Mutating an antibody Fv against a DUF3363 domain-containing protein

The starting design was an antibody Fv modelled against a DUF3363 domain-containing protein from Alphaproteobacteria, possibly just one domain of it.

Target sequence: MSTLGEQLASETGLPHSPAQAGEHVAGVYRRQLTLSSGRFAMIEGLTPDGGLGFQLVPWSREIERKLGQHISGVARAGGGIDWSLGRKRDLGI

Starting design: VH: QVQLVQSGAEVKKPGASVKVSCKGSGYTFRFFEIHWVRQAPGQRLEWIGEIDAYNGNTRYNQKFKGRVTLTVDISASTAYMELSSLRSEDTAVYYCARDTLILHILDIWGQGTLVTVSS VL: DVVMTQSPLSLPVTPGEPASISCRSSQSVVPNYGYPSLNWYLQKPGQSPQLLIYGISHRASGVPDRFSGSGSGTDFTLKISRVEAEDVGVYYCMQTLQYPFTFGQGTKVEIK

Here is the predicted structure of the unmutated complex.
């Protein structure tokens, strides 16, 4: 369900691009949102068509210390993200 | 309509403090950051800092470190900027602005608050 | 700090003619990853700044299509294809890639 993503897109005027399983997620980890429905991360990044937008993804402990940094990963079936490992992101996507 | 409404003009003496308020309406206040920017007479815009309206996390321009404090009152949809140890060089119009979360885009600005610091 | 340098600082124009404003940054504001962090604002006389262009080239809601932005790396341009009387004011570029965020000096556009 992307009701929060739709609300953010409406209020910002910027597109929300939910990632499907197997799709790439990359961008600046801009903000954590903690709601009754769960914890989410807002990722500032390019939409699949190359436009400017954001992706709202489930938060996980792997990114706890990555706020403000560029991060990348691949969406899983079932909702999680396989984030790139390690502290060094010399050639991140 | 989305808007930010700031408190009125202030006249202060050197060494005093000022606290400017910025009330947001027409949008979900806790989803956005509030930034503070000032403009001294005839000068360029100068970024002061930002605050996350939900969790109160802040970042400040090092130029103002130790003198500026940003806070929010979520229940009142209001952000505050307090600047202490005022000097004549702090005479400026102080703006609040809403950040759209993408590219730090400041899409809605308050009307500005003139702060005059004079003996 | 990233220094933003605008040119010209004063730009008298005849209505109906084009105008062009340059903004140069002391460091790249186009990251290896993520969005370009260069925005343009217009401050009309006696008013607050208003968003004009974001991410180098994207017009904000309600901004007429006579405004366009371009550039890459450290060199950016705002163009007004046909200046109108309502376009007078001071134009600022702003980088938001690196803290502290910084603005250019401003370019005052006025009718001659």
């Amino acid at each position: 369900m992307s009701t929060l993503g739709e609300q953010l897109a409406s209020e910002t005027g910027l597109p929300h691009s939910p990632a499907q399983a197997g799709e790439h997620v990359a961008g600046v980890y801009r903000r954590q949102l903690t709601l009754s429905s769960g914890r989410f991360a807002m990722i500032e990044g390019l939409t699949p068509d190359g436009g400017l937008g954001f992706q709202l993804v489930p938060w996980s402990r792997e990114i706890e210390r990555k706020l403000g940094q560029h991060i990348s990963g691949v969406a899983r079936a079932g909702g999680g993200i396989d984030w790139s490992l390690g502290r060094k992101r010399d050639l991140g996507i | 309509q989305v808007q930010l409404v700031q408190s009125g003009a202030e006249v202060k003496k050197p060494g005093a403090s000022v606290k400017v308020s910025c009330k947001g309406s027409g949008y979900t206040f806790r989803f956005f950051e509030i930034h503070w920017v000032r403009q001294a007479p005839g000068q360029r815009l100068e970024w002061i800092g930002e605050i996350d309206a939900y969790n109160g996390n802040t970042r400040y321009n090092q130029k103002f470190k130790g003198r500026v404090t940003l806070t929010v009152d979520i229940s009142a949809s209001t952000a505050y900027m307090e600047l202490s140890s005022l000097r004549s060089e702090d005479t400026a119009v102080y703006y609040c602005a809403r950040d759209t979360l993408i590219l730090h885009i400041l899409d809605i600005w308050g009307q500005g608050t003139l702060v005059t610091v004079s003996s | 700090d990233v220094v933003m340098t605008q040119s010209p600082l004063s730009l008298p124009v005849t209505p109906g003619e084009p105008a062009s404003i340059s903004c140069r940054s002391s460091q790249s504001v186009v990251p290896n990853y993520g969005y370009p962090s260069l925005n343009w604002y217009l401050q009309k006389p006696g008013q607050s700044p208003q968003l004009l262009i974001y991410g180098i080239s994207h017009r904000a809601s309600g901004v007429p299509d006579r405004f366009s932005g371009s550039g890459s790396g450290t060199d950016f341009t705002l163009k007004i294809s046909r200046v109108e009387a309502e376009d007078v004011g001071v134009y600022y570029c702003m980088q938001t890639l690196q803290y502290p965020f910084t603005f250019g000096q401003g370019t005052k556009v006025e009718i001659k």

All structures and binding effects here were computed, not measured. HC and LC mark the binder's heavy and light chains, numbered sequentially along each chain.

In the starting model, CDR-H1 lay against a target helix, with HC Thr28 hydrogen-bonding to its Gln7 and Glu11 and HC Phe31 and Phe32 packed alongside. HC Asp52 formed a salt bridge with target Arg31 on a strand. CDR-H3 reached target Leu14, Arg30, Glu44, Leu52 and Phe54, and LC tyrosines extended the footprint to target Leu46 and His70. Each round mutated the running best, and only improvements were carried forward.

1. HC L101G was predicted to be neutral. The leucine had rested against target Arg31, whereas glycine only grazed Arg30 and Arg31. Since a whole side chain went without apparent cost, that contact probably contributed little overall. The starting design remained the running best.

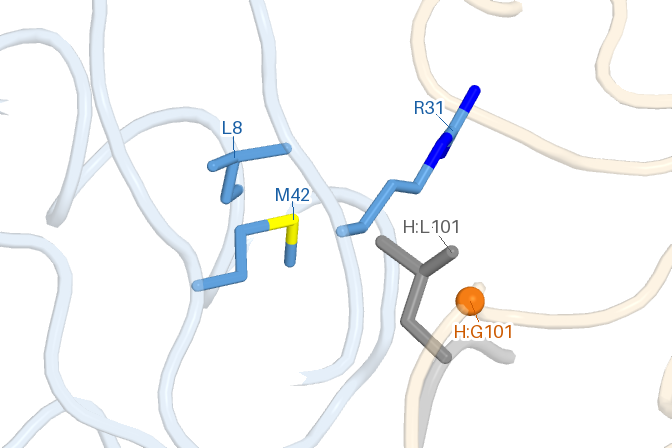
HC L101G is shown with the old side chain in gray, the new residue in orange and target Leu8, Arg31 and Met42 in blue. Here and below, any dashes link polar atoms that lie close in one sampled model; the text goes by what most predictions agree on, which may be fewer bonds.

2. HC L101H + LC P36V underperformed in silico. HC Leu101 had leaned on target Arg31, and LC Pro36 had no consistent target contact. The variant could not be placed reliably, so contacts do not explain the result, and either mutation could have been responsible.

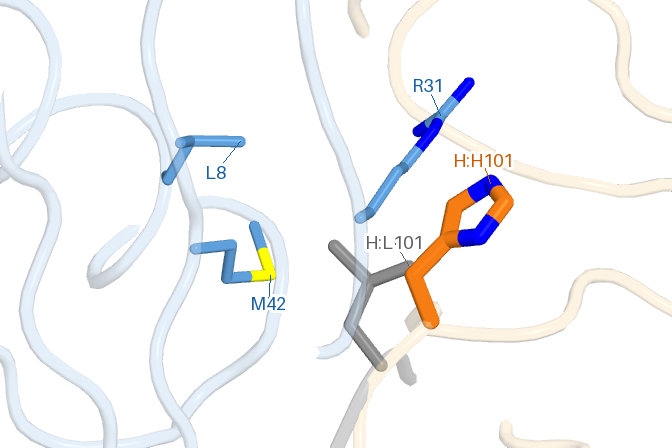
HC L101H is shown with target Leu8, Arg31 and Met42.

3. HC Y54E + HC L101Q came out far behind in the prediction. HC Tyr54 had hydrogen-bonded to the backbone of target Thr34, while HC Leu101 met target Arg31. The model settled on no convincing pose for the variant. Burying the new charged and polar groups may have been costly, but the two effects could not be separated.

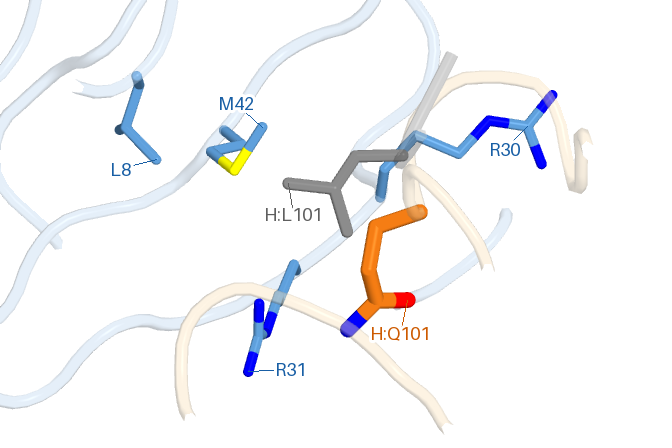
HC L101Q appears beside target Leu8, Arg30, Arg31 and Met42.

4. HC Y27P + HC I102M was about as likely to bind as the running best, by the model. HC Ile102 had packed against target Leu14, Glu44 and Phe54, whereas methionine lay against Arg30 and Arg31. HC position 27 stayed peripheral, and nearby HC Thr28 traded some hydrogen bonds for packing. Gains and losses may have cancelled, and the pair was dropped.

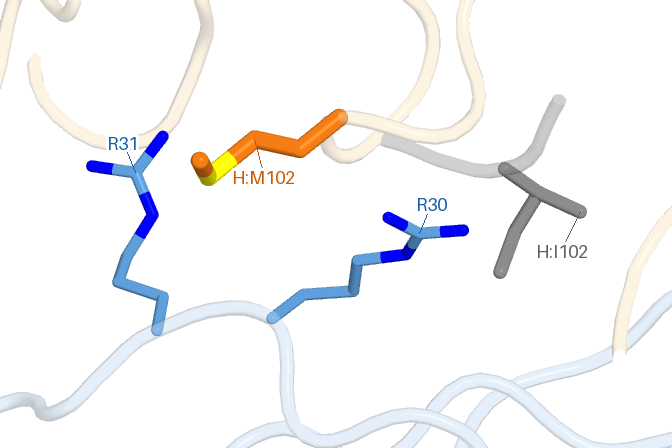
HC I102M is shown with target Arg30 and Arg31, with the old binder laid onto the new pose.

5. HC A53E made no appreciable difference in silico and was not kept. Alanine had no lasting target contact, and glutamate only brushed target Arg31, although HC Phe32 gained a backbone hydrogen bond to that residue. The added charge formed no salt bridge, which may be why it brought no benefit.

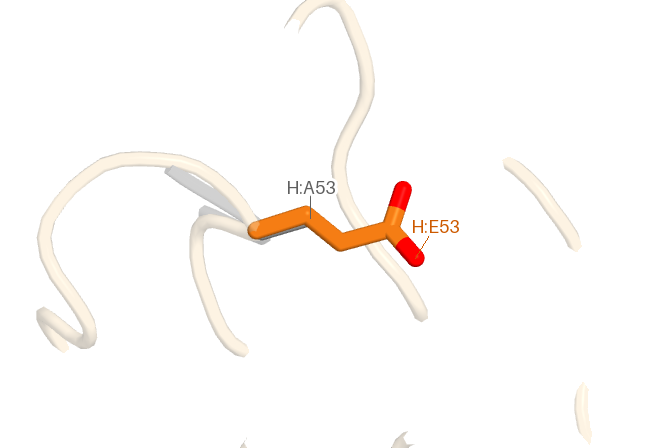
HC A53E is shown with no target residue close enough to be drawn.

6. HC F32A + LC G34Y was predicted to diminish binding sharply. HC Phe32 had covered target Glu11 and Thr12, and LC Gly34 had just reached target His70. No reliable pose emerged afterwards. Removing a ring from the helix contact and crowding one into a glycine site are both plausible causes.

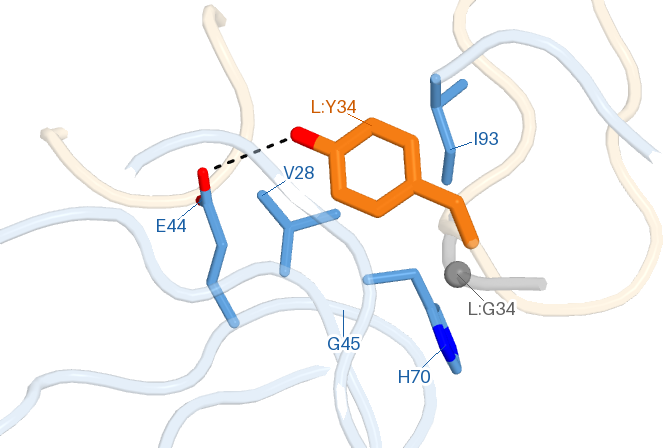
LC G34Y is shown among target Val28, Glu44, Gly45, His70 and Ile93.

7. HC T100I outperformed the starting design in silico and became the running best. Threonine had packed against target Thr12, and isoleucine reached Leu14 as well. Replacing a hydroxyl with a larger hydrocarbon group probably suited that leucine, enough to outweigh a lost backbone hydrogen bond between HC Leu103 and target Glu44.

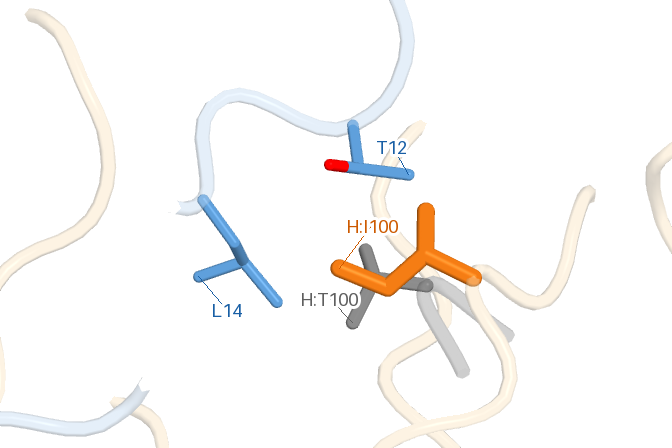
HC T100I is shown with target Thr12 and Leu14.

8. LC Y33N + LC Y54F came out level in the prediction and was left behind. LC Asn33 still met target His70, and LC Phe54 kept the tyrosine's contacts with target Leu14 and Leu52. Elsewhere, HC Leu103 regained its bond to target Glu44. Neither the ring at LC 33 nor the hydroxyl at LC 54 appeared essential.

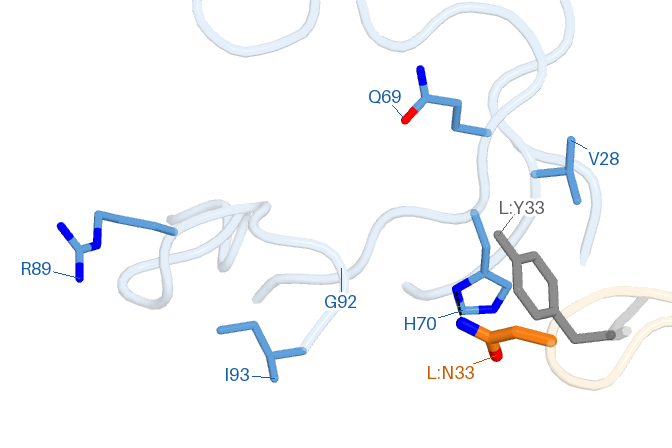
LC Y33N appears with target residues including Val28, Gln69 and His70.

9. HC L103F + LC S37Y was predicted to boost binding, and both mutations entered the running best. HC Leu103 had packed against target Leu52, and phenylalanine added packing and a backbone hydrogen bond with Glu44. LC Ser37 had made no stable contact, but the longer tyrosine hydrogen-bonded to the same glutamate. Engaging it from both chains plausibly helped, though neither mutation was tested alone.

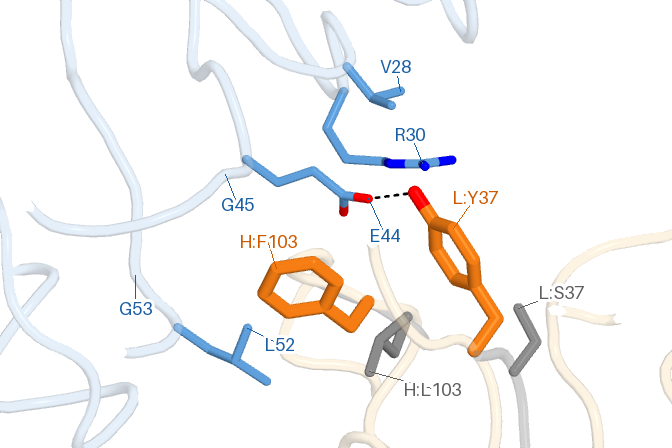
HC L103F + LC S37Y is shown with target residues including Arg30, Glu44 and Leu52.

10. HC F31Y + HC L101Y was predicted to be strongly deleterious. HC Tyr31 kept target Leu4, Leu8 and the backbone bond to Arg31, but lost Gln7. HC Leu101 had by now contacted both target Arg31 and Met42, and tyrosine kept only Met42. HC Arg98 also lost its hydrogen bond to the backbone of target Glu11. Extra bulk or a poorly accommodated hydroxyl may have disturbed the fit, though these modest changes hardly explain so large a drop.

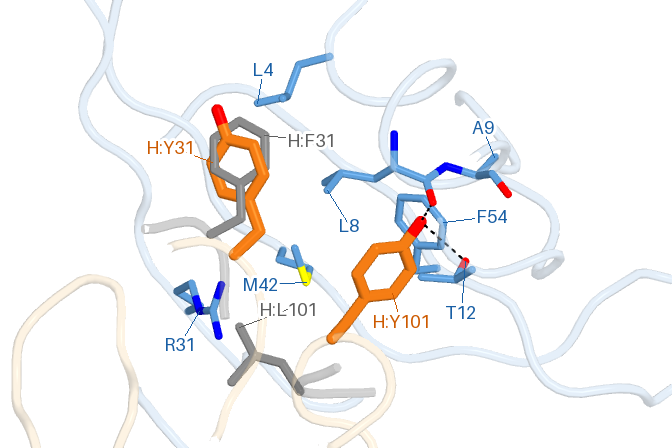
HC F31Y + HC L101Y is shown with target residues including Leu4, Leu8, Arg31 and Met42.

11. HC Y54Q + HC L101G came out ahead in the prediction and became the running best. HC Tyr54 had bonded to the backbone of target Thr34, whereas glutamine bonded to the backbones of both Gln32 and Thr34 and packed against Leu33 and Thr34. An amide can both donate and accept hydrogen bonds, which suits exposed strand backbone. HC Gly101 gave up packing with target Arg31 and Met42, while HC Phe31 gained target Leu35. Because L101G alone was neutral in round 1, glutamine was the likelier contributor, although the background had since changed.

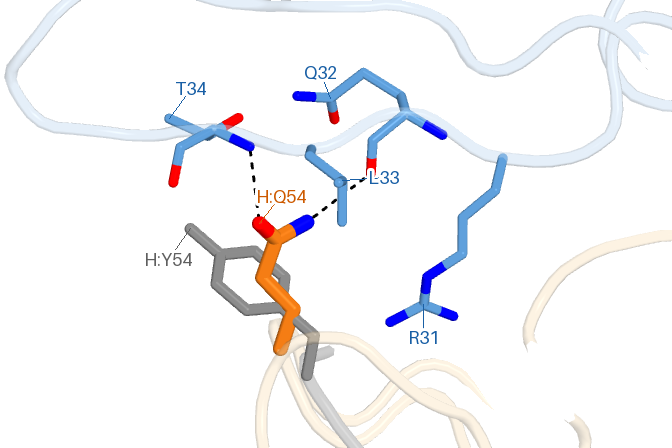
HC Y54Q is shown along target Arg31, Gln32, Leu33 and Thr34.

12. With HC I102A + LC H58N, the design was less likely to bind, by the model. HC Ile102 had sat against target Leu14, Met42, Glu44 and Phe54, a largely hydrophobic patch that alanine scarcely reached. LC Asn58 likewise kept little of the histidine's contact with target Leu52. Thinner packing at either site could account for the decline.

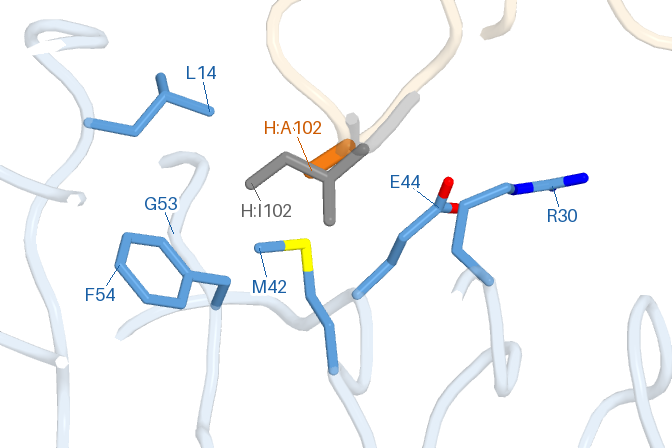
HC I102A appears with target residues including Leu14, Met42, Glu44 and Phe54.

13. HC F31H + HC I100Q underperformed by a wide margin in silico. HC Phe31 had contacted target Leu4, Gln7, Leu8 and Leu35. Of these, histidine kept only Leu8, while adding a hydrogen bond to Glu11. HC Gln100 stayed against target Leu14 but swapped packing with Thr12 for a bond to its backbone. The new hydrogen bonds apparently did not repay the lost nonpolar contact.

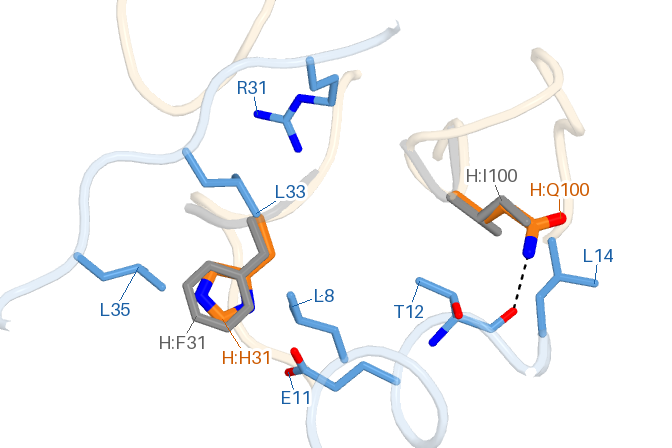
HC F31H + HC I100Q is shown with target residues including Leu8, Glu11, Thr12, Leu14 and Leu35.

14. HC R30T + HC H104Y fell behind the running best in the prediction. HC Thr30 preserved the backbone bond to target Arg31, and HC Tyr104, like histidine, packed against and hydrogen-bonded to target Arg30. The cost may have been indirect, since HC Phe31 lost target Leu35, and HC Gln54 and Arg98 lost their bonds to the backbones of target Gln32 and Glu11, respectively.

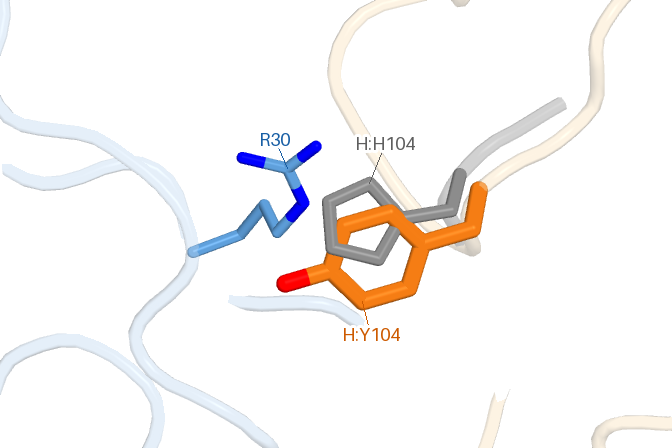
HC H104Y is shown beside target Arg30.

15. HC I102P + LC N32S was predicted to be beneficial and was kept. HC Pro102 retained the isoleucine's packing with target Leu14, Met42 and Phe54, though not Glu44. LC position 32 had no persistent contact before or after, but nearby LC Tyr35 gained target Gly27 and Val28. Proline may have stiffened CDR-H3 while still covering the patch, or serine may have helped CDR-L1 settle.

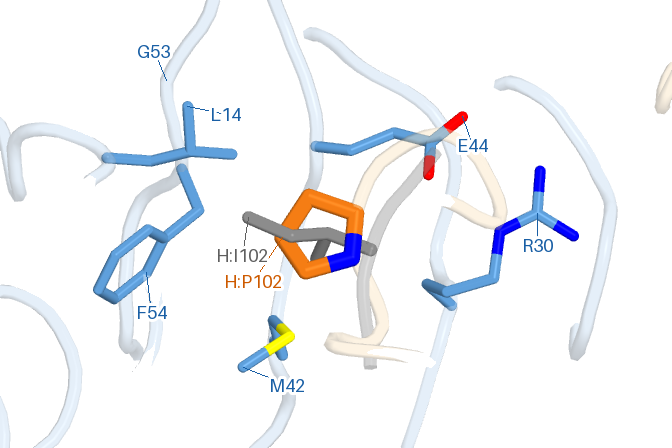
HC I102P is shown with target residues including Leu14, Met42 and Phe54.

The overall best was the design from round 15, which came out far ahead of the start in the prediction and had a confidently modelled interface. It carried HC Y54Q + T100I + L101G + I102P + L103F and LC N32S + S37Y.

Final design: VH: QVQLVQSGAEVKKPGASVKVSCKGSGYTFRFFEIHWVRQAPGQRLEWIGEIDAQNGNTRYNQKFKGRVTLTVDISASTAYMELSSLRSEDTAVYYCARDIGPFHILDIWGQGTLVTVSS VL: DVVMTQSPLSLPVTPGEPASISCRSSQSVVPSYGYPYLNWYLQKPGQSPQLLIYGISHRASGVPDRFSGSGSGTDFTLKISRVEAEDVGVYYCMQTLQYPFTFGQGTKVEIK

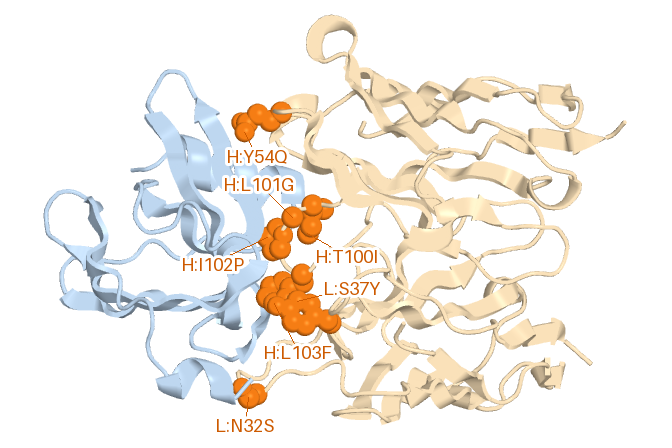
The final complex is shown with the target in pale blue, the binder in pale orange and the side chains that differ from the start as orange spheres.

For this target, the predictions favored nonpolar side chains over its hydrophobic surfaces: HC Phe31 on target Leu4, Leu8 and Leu35, HC Ile100 on target Thr12 and Leu14, HC Pro102 on target Leu14, Met42 and Phe54, and HC Phe103 on target Leu52. The rings of HC Phe32 and LC Tyr35 added further packing. The favored polar residues had definite partners, with HC Gln54 bonding to the target's strand backbone and LC Tyr37 to target Glu44. HC Thr28, Asp52 and Arg98 also made polar contacts, but were never varied.

HC position 101 needed no side chain, and LC positions 33 and 54 tolerated smaller ones. The predictions disfavored variants that made HC 31 or 100 more polar, cut HC 32 or 102 to alanine, put glutamate at HC 54, enlarged HC 104 or LC 34, or placed histidine, glutamine or tyrosine at HC 101. All of those came in paired mutations, so each is a reason for caution without being individually established.